# Nanobody mutations against a carboxymuconolactone decarboxylase-like protein

Target, a carboxymuconolactone decarboxylase-like domain-containing protein from Pseudomonadota: MNSGEQTRREVMGDAFVDKAMNQSNLFTEDMQSYINEHCWGSVWQSNAINRKTRSLLTLSCLVALKAPEELKGHIRGAINNGCTLIEIKEALLHTGVYCGAPALQQAFRAANEVLTEMDLIPKDMTNHDSP

Starting nanobody (VHH): EVQLLESGGGLVQPGGSLRLSCAASGRTSGILFMAWFRQAPGKERELVSEIAADGSTGYADSVKGRFTISRDNSKNTLYLQMNSLKPEDTAVYYCNAYVKGSSDGYSYWGQGTLVTVSS

A model of the two together, with the target as the first chain:
């Protein structure tokens, strides 16, 4: 396992990386190698700013790019890197001031979905999930 | 696995104070943050306050200046000091911990403690 893939696993989680790598085929495998080498094996290796800060910067970029599927993965990564719920909320709000309401709304819908899956924000008020 | 047990809830008059406690037990070494949430009748559970492993804290706007979160790492206990309580603070308060495993994390919740602010 190269240093890029190892860092990707540390930030995004093994389940995330396993899914990405297991879904790879001859057409997409070079994309996975590109991501592991040039993202995770490059800028993410530097300690000049910590991983928490890198995660928040990444969220901001993904809001601006209107990339909600990638944003969902990086919300999970941000939590794994020690970002808290309020820090993530504030980063998204801050970015939205510069990106506009449609991008902000899309980002919050994506974040709400993943944080609900992580059991960090409440589900609907139905009781069917009670033990 | 982590187990969380809240205590300290009760009935209090407006303007009063309460201190909630949450004792954490089990495998507590991977806690990335702990938080207090609350759920009023007929409402969604909402974040009240959080404290990260590095000690940084955050608060919902509705409780800033009135509530103080703290954590005693030697006792694995989370606290919420609630001052200047209002009827709007009436809710079941839940302790939450997010725990990083070897690669993936898990959210753990306590059973809740009821706070009623009423004359």
């Amino acid at each position: 396992m190269n240093s890029g893939e190892q860092t990707r696993r540390e930030v995004m989680g093994d389940a995330f990386v396993d899914k990405a790598m297991n879904q790879s085929n001859l057409f997409t495998e070079d994309m996975q190698s590109y991501i592991n080498e040039h993202c995770w094996g490059s800028v993410w290796q530097s300690n000049a700013i910590n991983r928490k800060t890198r995660s928040l910067l990444t969220l901001s970029c993904l809001v601006a790019l209107k990339a909600p599927e990638e944003l969902k993965g990086h919300i999970r990564g941000a939590i794994n890197n020690g970002c808290t719920l309020i820090e993530i909320k504030e980063a998204l709000l801050h970015t939205g001031v510069y990106c506009g309401a449609p991008a902000l709304q899309q980002a919050f819908r994506a974040a709400n979905e993943v944080l609900t899956e992580m059991d960090l924000i409440p589900k609907d008020m139905t009781n069917h999930d009670s033990p | 696995e982590v187990q969380l047990l809240e205590s300290g809830g009760g009935l209090v008059q407006p303007g009063g104070s309460l201190r909630l406690s949450c004792a954490a037990s089990g495998r507590t070494s991977g806690i990335l943050f702990m938080a207090w949430f609350r759920q009023a009748p007929g409402k969604e559970r909402e974040l009240v306050s959080e404290i990260a492993a590095d000690g940084s804290t955050g608060y919902a706007d509705s409780v800033k200046g009135r509530f103080t979160i703290s954590r005693d790492n030697s006792k694995n206990t989370l606290y919420l000091q609630m001052n200047s309580l209002k009827p709007e603070d009436t809710a079941v308060y839940y302790c939450n911990a997010y725990v990083k495993g070897s690669s993936d994390g898990y959210s753990y919740w306590g059973q809740g403690t009821l706070v009623t602010v009423s004359s």

The starting binder sat over target residues Ile79 to Ile86, a stretch running from one helix through a loop into the next. It also reached the target's Glu10, Lys52 and the segment from Met118 to Pro122. Both chains are numbered sequentially, without an antibody numbering scheme.

All structures and outcomes here were computed, and none was checked by experiment. Each step mutated the template, meaning the best design up to that point, and was compared with it.

## 1. D104N

The binder's Asp104, in CDR3, only grazed target Ala15. Swapping it for asparagine left predicted binding about the same, and the template was kept. Asn104 brushed target Ala15 and Arg76 without engaging either, which suggests that the charge mattered little at this edge of the interface.

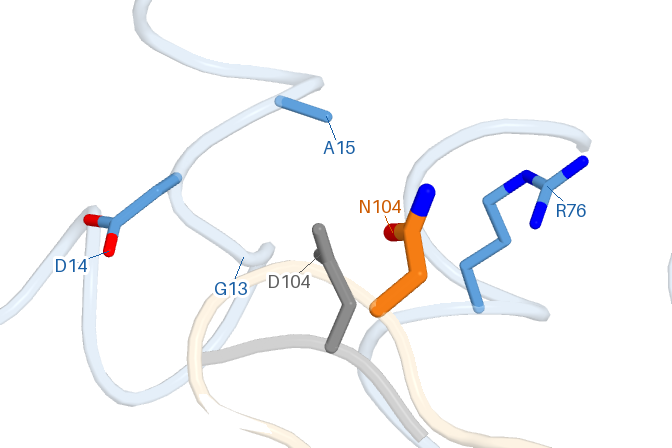
D104N near target Asp14, Ala15 and Arg76, with the old side chain in gray, the new one in orange and target residues in blue. The close-ups each come from a single predicted structure, whose polar contacts are dashed; the text follows the consensus of the predictions, so the two can differ.

## 2. K100H

The binder's Lys100, also in CDR3, hydrogen-bonded to the backbone of target Glu10. The K100H variant's predicted affinity was far lower than the template's, and it was dropped. No reliable pose emerged. Histidine is shorter than lysine and mostly uncharged, so it may have been unable to reach and hold that backbone.

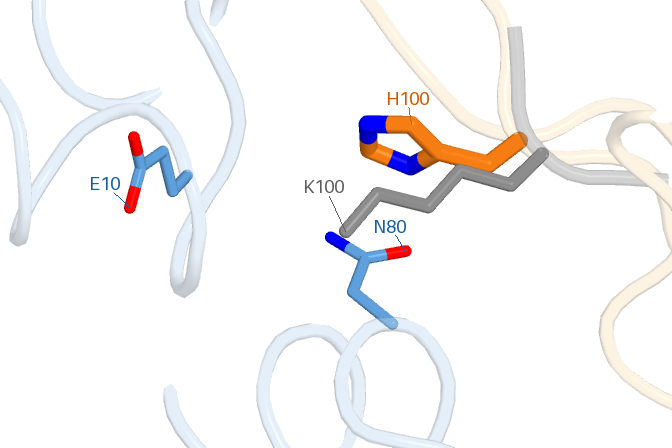
K100H with target Glu10 and Asn80.

## 3. K100H and S103N

Here K100H, replacing the lysine bonded to target Glu10, came with a mutation of CDR3 Ser103, which lightly touched target Gly13 and Asp14. Following both changes, the binder was predicted to bind more weakly, so the template stood.

His100 only skimmed target Asn80, while Asn103 lay against target Ala15 and hydrogen-bonded to its backbone. The loss was smaller than with K100H alone, so the asparagine may have partly compensated.

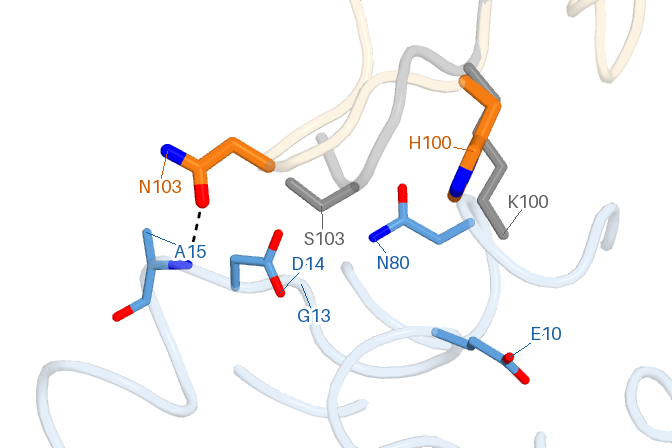
S103N and K100H with target Glu10, Asp14, Ala15 and Asn80.

## 4. E50R

The binder's Glu50, in CDR2, lay against target Thr84, Leu85 and Ile86, hydrogen-bonding to the threonine and to the backbone of the other two. Arginine here hurt predicted binding badly and was rejected.

The complex could not be modelled with confidence. Backbone NH groups at the start of a helix suit a carboxylate, and arginine, a bulky, positive hydrogen-bond donor, probably could not fill that role.

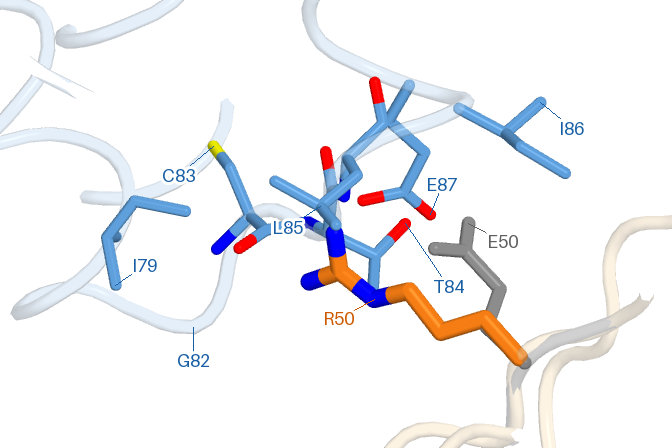
E50R, laid onto the template's pose, with target Thr84, Leu85 and Ile86.

## 5. S56R and S107N

The binder's Ser56, in CDR2, had only faint contact with target Lys52 and Glu87. Its Ser107, in CDR3, rested on target Asp119 and hydrogen-bonded to its backbone. With S56R and S107N, computed affinity was far higher, and the variant became the template.

Arg56 formed a salt bridge with target Glu87 and a hydrogen bond to the Gly82 backbone, although it also pressed against the like-charged Lys52. Asn107 kept the backbone bond and leaned on target Leu120. Elsewhere, binder Ser103 gained a bond to the target's Ala15 backbone, and binder Trp109 lost its bond to the Asp119 backbone. The longer side chains probably reached surface that the serines could not, but their separate contributions are unknown.

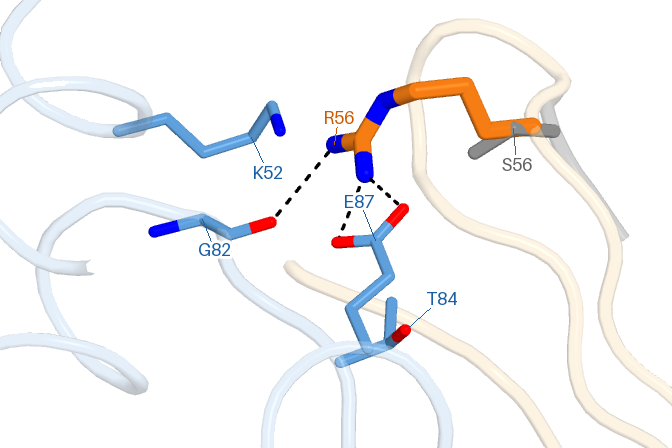
S56R with target Lys52, Gly82, Thr84 and Glu87.

## 6. F33H and K100E

The binder's Phe33, in CDR1, nestled against target Ile79, Thr84, Leu85 and Leu120. Its Lys100 now hydrogen-bonded to the backbone of target Asn80. After F33H and K100E, predicted binding was much weaker, and neither was kept.

There was no dependable pose to inspect. Histidine would bring polarity to a largely hydrophobic patch, and glutamate cannot donate a hydrogen bond to a backbone carbonyl. Either could have caused the loss.

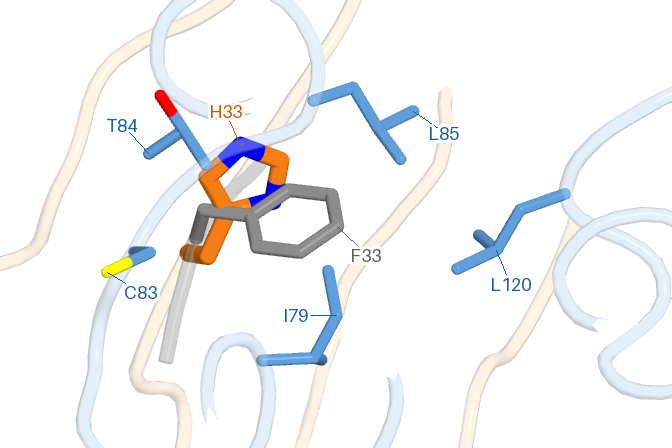
F33H, laid onto the template's pose, with target Ile79, Thr84, Leu85 and Leu120.

## 7. E50D and N107Q

This step shortened binder Glu50, which gripped target Thr84 to Ile86, and lengthened binder Asn107, which contacted target Asp119 and Leu120. The pair did serious harm to predicted binding and was discarded.

Asp50 retained the hydrogen bonds but no longer packed against target Leu85. Gln107 added a bond to the target's Met118 backbone, while binder Trp109 lost its remaining bond to Asp119. A shorter acid may have strained the fit, but these modest changes do not explain so large a drop or identify the mutation responsible.

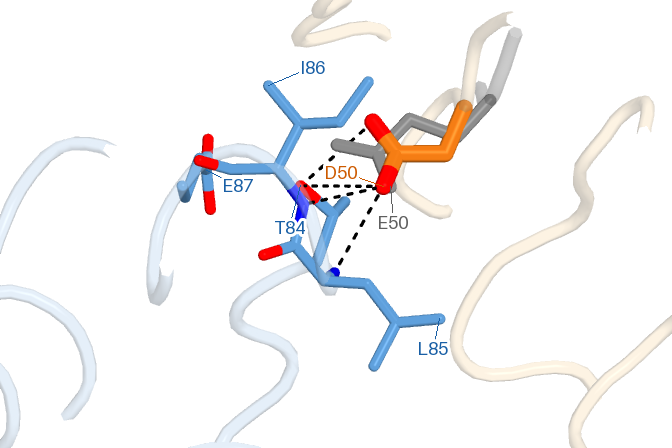
E50D with target Thr84, Leu85 and Ile86.

## 8. R56Y

The binder's Arg56 paired with target Glu87 and bonded to the Gly82 backbone, while sitting close to the positive Lys52. The R56Y variant's modelled affinity was higher, making it the new template.

Tyr56 gave up those polar bonds and lay across target Thr84 and Glu87. A broad, neutral ring probably covered this surface without repelling Lys52. Packing shifted nearby: binder Leu32 met target Gly82, and binder Phe37 took over target Leu85 from Phe33 and Glu50. Binder Glu44 also came near the like-charged target Asp124.

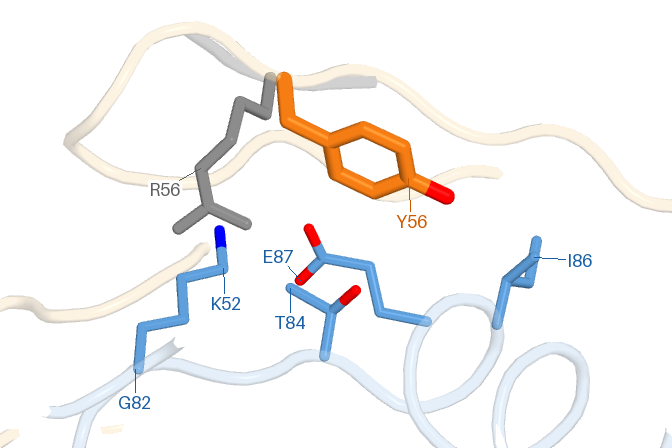
R56Y with target Lys52, Gly82, Thr84 and Glu87.

## 9. G58S

The binder's Gly58, in CDR2, made only glancing contact with target Ile86. Following G58S, the binder was expected to bind far more weakly, and glycine stayed.

Ser58 packed against Ile86, and binder Glu50 regained target Leu85. However, binder Phe37 lost Leu85, Tyr56 lost target Thr84, and Trp109 lost its hydrogen bond to target Asp119. Even a small side chain here seems to have nudged the binder out of its seat.

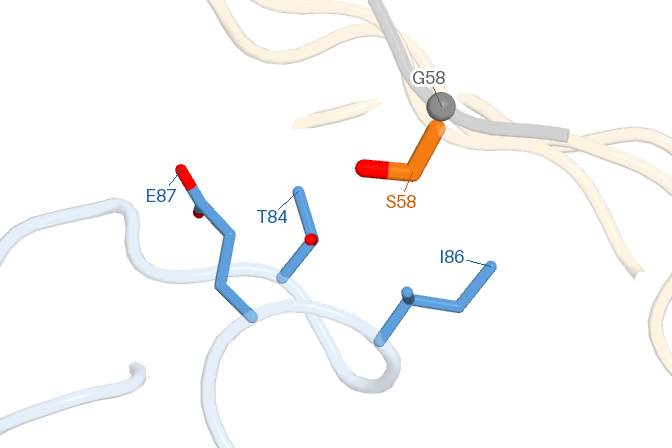
G58S with target Thr84, Ile86 and Glu87.

## 10. A52T

The binder's Ala52, in CDR2, sat just within reach of target Lys52, Gly82 and Thr84. Threonine in its place sharply reduced predicted binding and was not adopted.

Thr52 made only slight contacts itself. Binder Asp54 lost its salt bridge to target Lys52, and binder Tyr56 came off target Thr84, while binder Glu44 moved from target Asp124 to Met125. The branched side chain probably crowded its CDR2 neighbours.

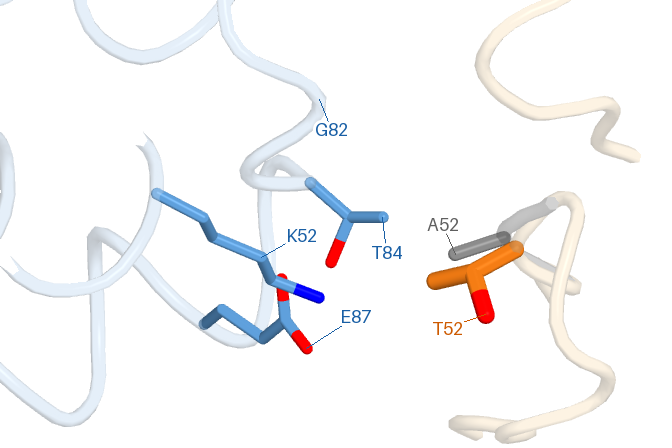
A52T with target Lys52, Gly82, Thr84 and Glu87.

## 11. D54Y and Y56K

In the binder's CDR2, Asp54 formed the salt bridge to target Lys52, and Tyr56 covered target Thr84 and Glu87. With D54Y and Y56K together, computed affinity fell far below the template's, and both were dropped.

The variant had no trustworthy pose. Removing the acid while adding a lysine may have turned attraction to target Lys52 into repulsion, though neither mutation was tried alone.

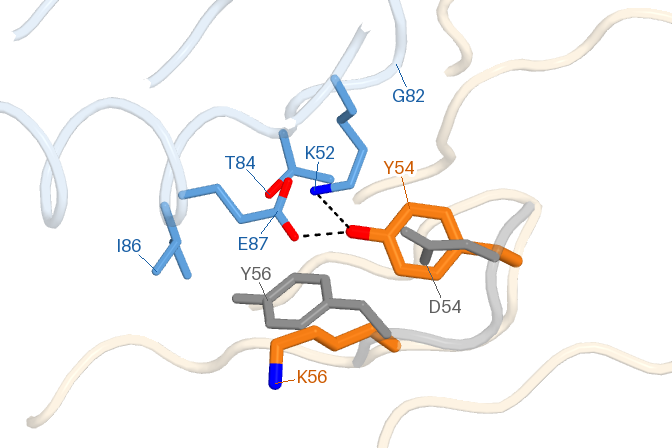
Y56K and D54Y with target Lys52, Thr84 and Glu87.

## 12. Y98F

The binder's Tyr98, in CDR3, rested on target Ile79 and Met118 and hydrogen-bonded to target Asn80. Following Y98F, the binder was predicted to bind about as strongly as before, so the template was unchanged.

Phe98 kept the packing without the hydrogen bond. Binder Phe33 picked up target Gly82, and binder Ser103 bonded to the target's Arg9 backbone. The ring apparently mattered more than its hydroxyl.

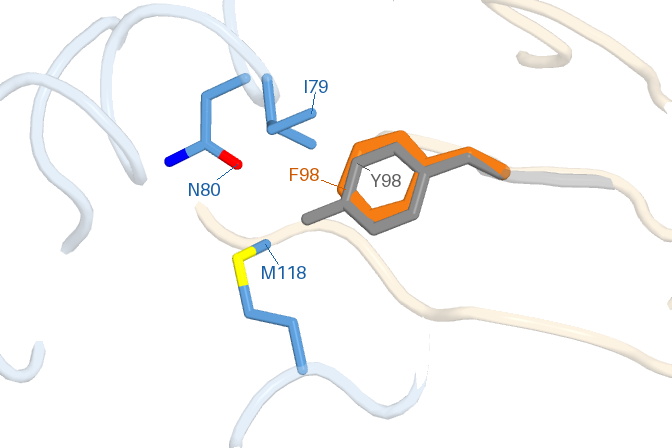
Y98F with target Ile79, Asn80 and Met118.

## 13. Y59F and Y98L

The binder's Tyr59, in CDR2, just brushed target Ile86, while its Tyr98 engaged target Ile79, Asn80 and Met118. Changing them to phenylalanine and leucine hurt predicted binding, and the pair was set aside.

Phe59 remained at the margin, and Leu98 held only target Ile79. Since Y98F had tolerated losing the Asn80 bond, the missing Met118 contact is the likelier cause, although Y59F may have contributed.

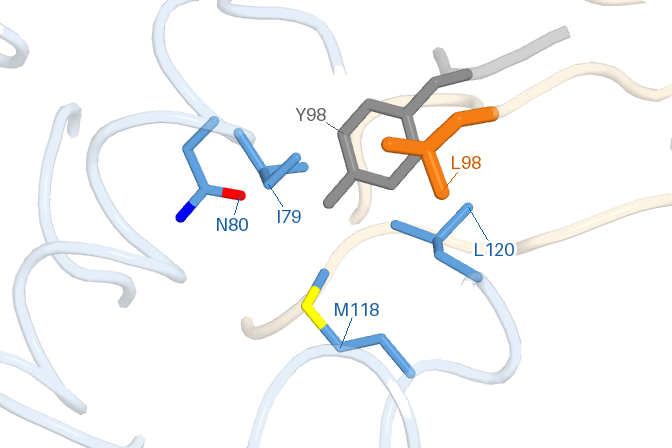
Y98L with target Ile79, Asn80, Met118 and Leu120.

## 14. Y56I

The binder's Tyr56 spanned target Thr84 and Glu87. The Y56I variant's predicted affinity was much lower, so tyrosine remained.

Ile56 reached only Glu87. Binder Glu50 regained target Leu85, but binder Trp109 lost its hydrogen bond to target Asp119. Hydrophobicity alone seemed insufficient, and the position probably needed the reach of a longer side chain.

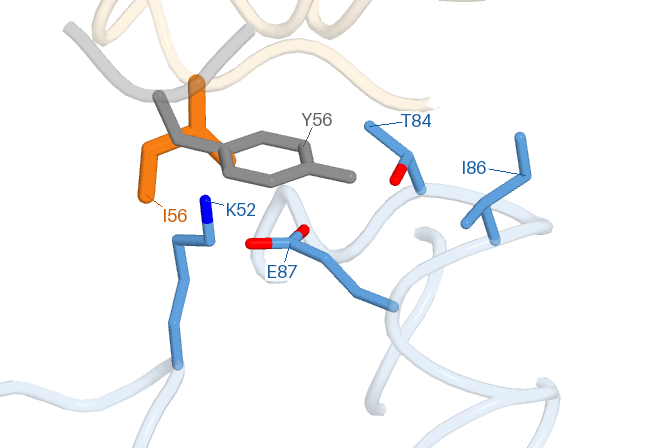
Y56I with target Lys52, Thr84 and Glu87.

## 15. A52Q

This step returned to binder Ala52, which lightly touched target Lys52, Gly82 and Thr84. After A52Q, modelled binding was far weaker, and the mutation was rejected. No convincing pose was found. Taken with A52T, this suggests there was little room for anything larger than alanine.

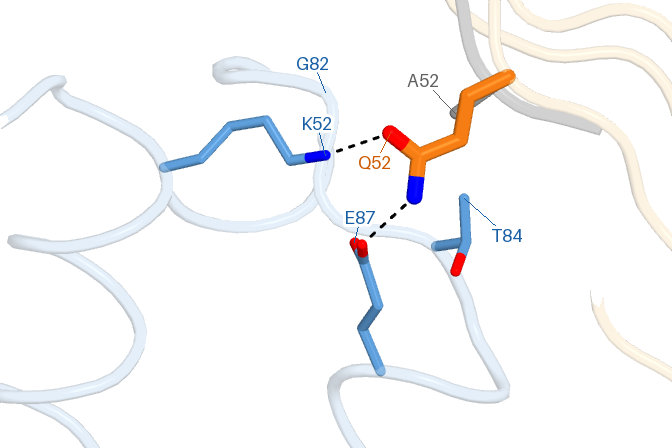
A52Q with target Lys52, Gly82, Thr84 and Glu87.

## 16. I31L and S103N

The binder's Ile31, in CDR1, had no consistent contact with the target. Its Ser103 by now lay against target Asp14 and hydrogen-bonded to it. Together, I31L and S103N helped predicted binding, and the variant became the template.

Leu31 also made no lasting contact. Asn103 kept the Asp14 bond, spread across target Arg9 and Glu10, and bonded through its own backbone to target Asn80. Binder Asp104 settled against target Asp14 and bonded to the Ala15 backbone. These contacts and step 3 point to the larger polar side chain at 103, but an indirect effect of I31L cannot be excluded.

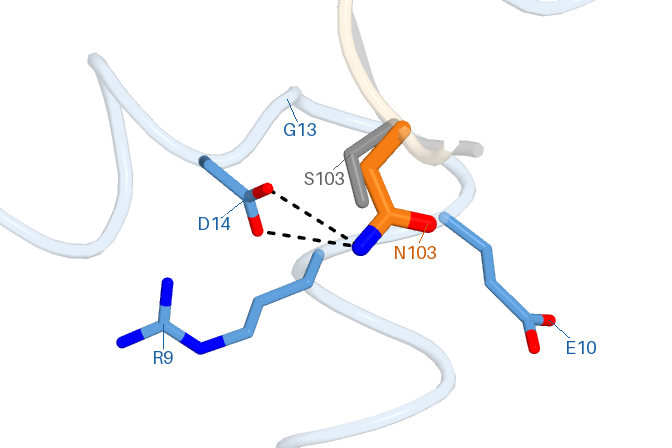
S103N with target Arg9, Glu10, Gly13 and Asp14.

## 17. E50Y and Y56K

The binder's Glu50 still hydrogen-bonded along target Thr84 to Ile86, and its Tyr56 covered target Thr84 and Glu87. With E50Y and Y56K, expected affinity was far lower, and the template was retained.

No pose could be assigned with confidence. The variant lacked both the carboxylate at the helix start and the ring at 56, and either loss could account for the result.

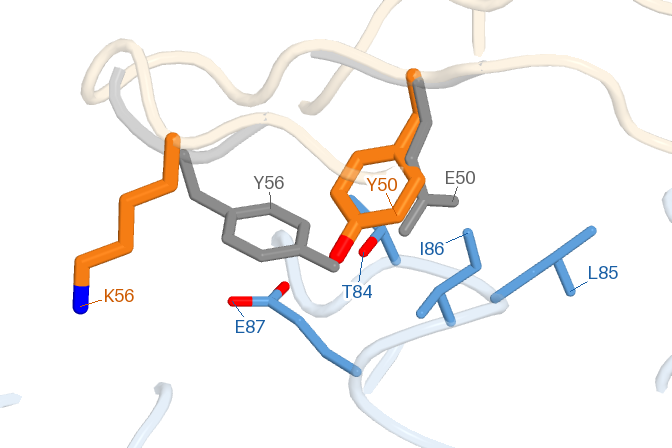
E50Y and Y56K, laid onto the template's pose, with target Thr84, Leu85, Ile86 and Glu87.

## The final design

The best design came from step 16 and carried I31L, S56Y, S103N and S107N. Its interface was modelled with confidence, and its predicted binding was far stronger than the starting nanobody's.

Final sequence: EVQLLESGGGLVQPGGSLRLSCAASGRTSGLLFMAWFRQAPGKERELVSEIAADGYTGYADSVKGRFTISRDNSKNTLYLQMNSLKPEDTAVYYCNAYVKGSNDGYNYWGQGTLVTVSS

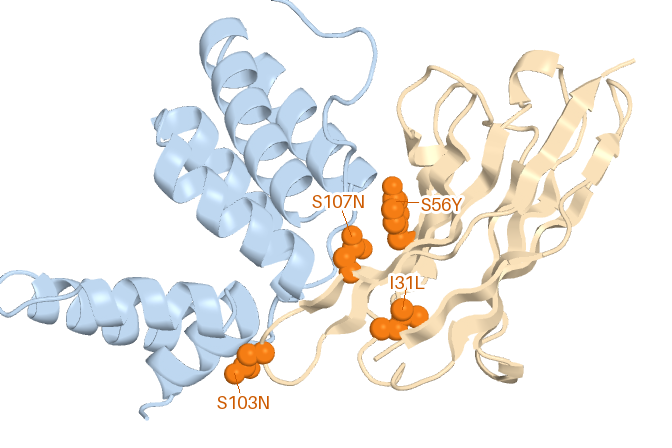
The final complex, with the target in pale blue, the binder in pale orange and side chains that differ from the start as orange spheres.

## What the target wants

The predictions favored a close fit around target Thr84 to Glu87, with binder Glu50 accepting hydrogen bonds at the helix start and Tyr56 lying alongside. Binder Asp54 supplied an opposite charge for target Lys52, though its value was never isolated. Hydrophobic contacts came from binder Phe33 on target Ile79 and Leu120, Phe37 and Leu47 on target Leu85, and an aromatic ring at 98 on target Ile79 and Met118, where tyrosine and phenylalanine served about equally.

In CDR3, the predictions favored a long hydrogen-bond donor, Lys100, for the target's Glu10 and Asn80 backbones. Asparagines at 103 and 107, each gained alongside another mutation, engaged the target around Asp14 and Asp119, the latter shared with binder Trp109. The charge at 104 seemed unimportant in the starting design.

The predictions argued against replacing Glu50 or Lys100, against isoleucine at 56 and, less certainly, against lysine there or leucine at 98. They also argued against enlarging binder Ala52 or Gly58, which hardly touched the target but probably left room for their neighbours to do so.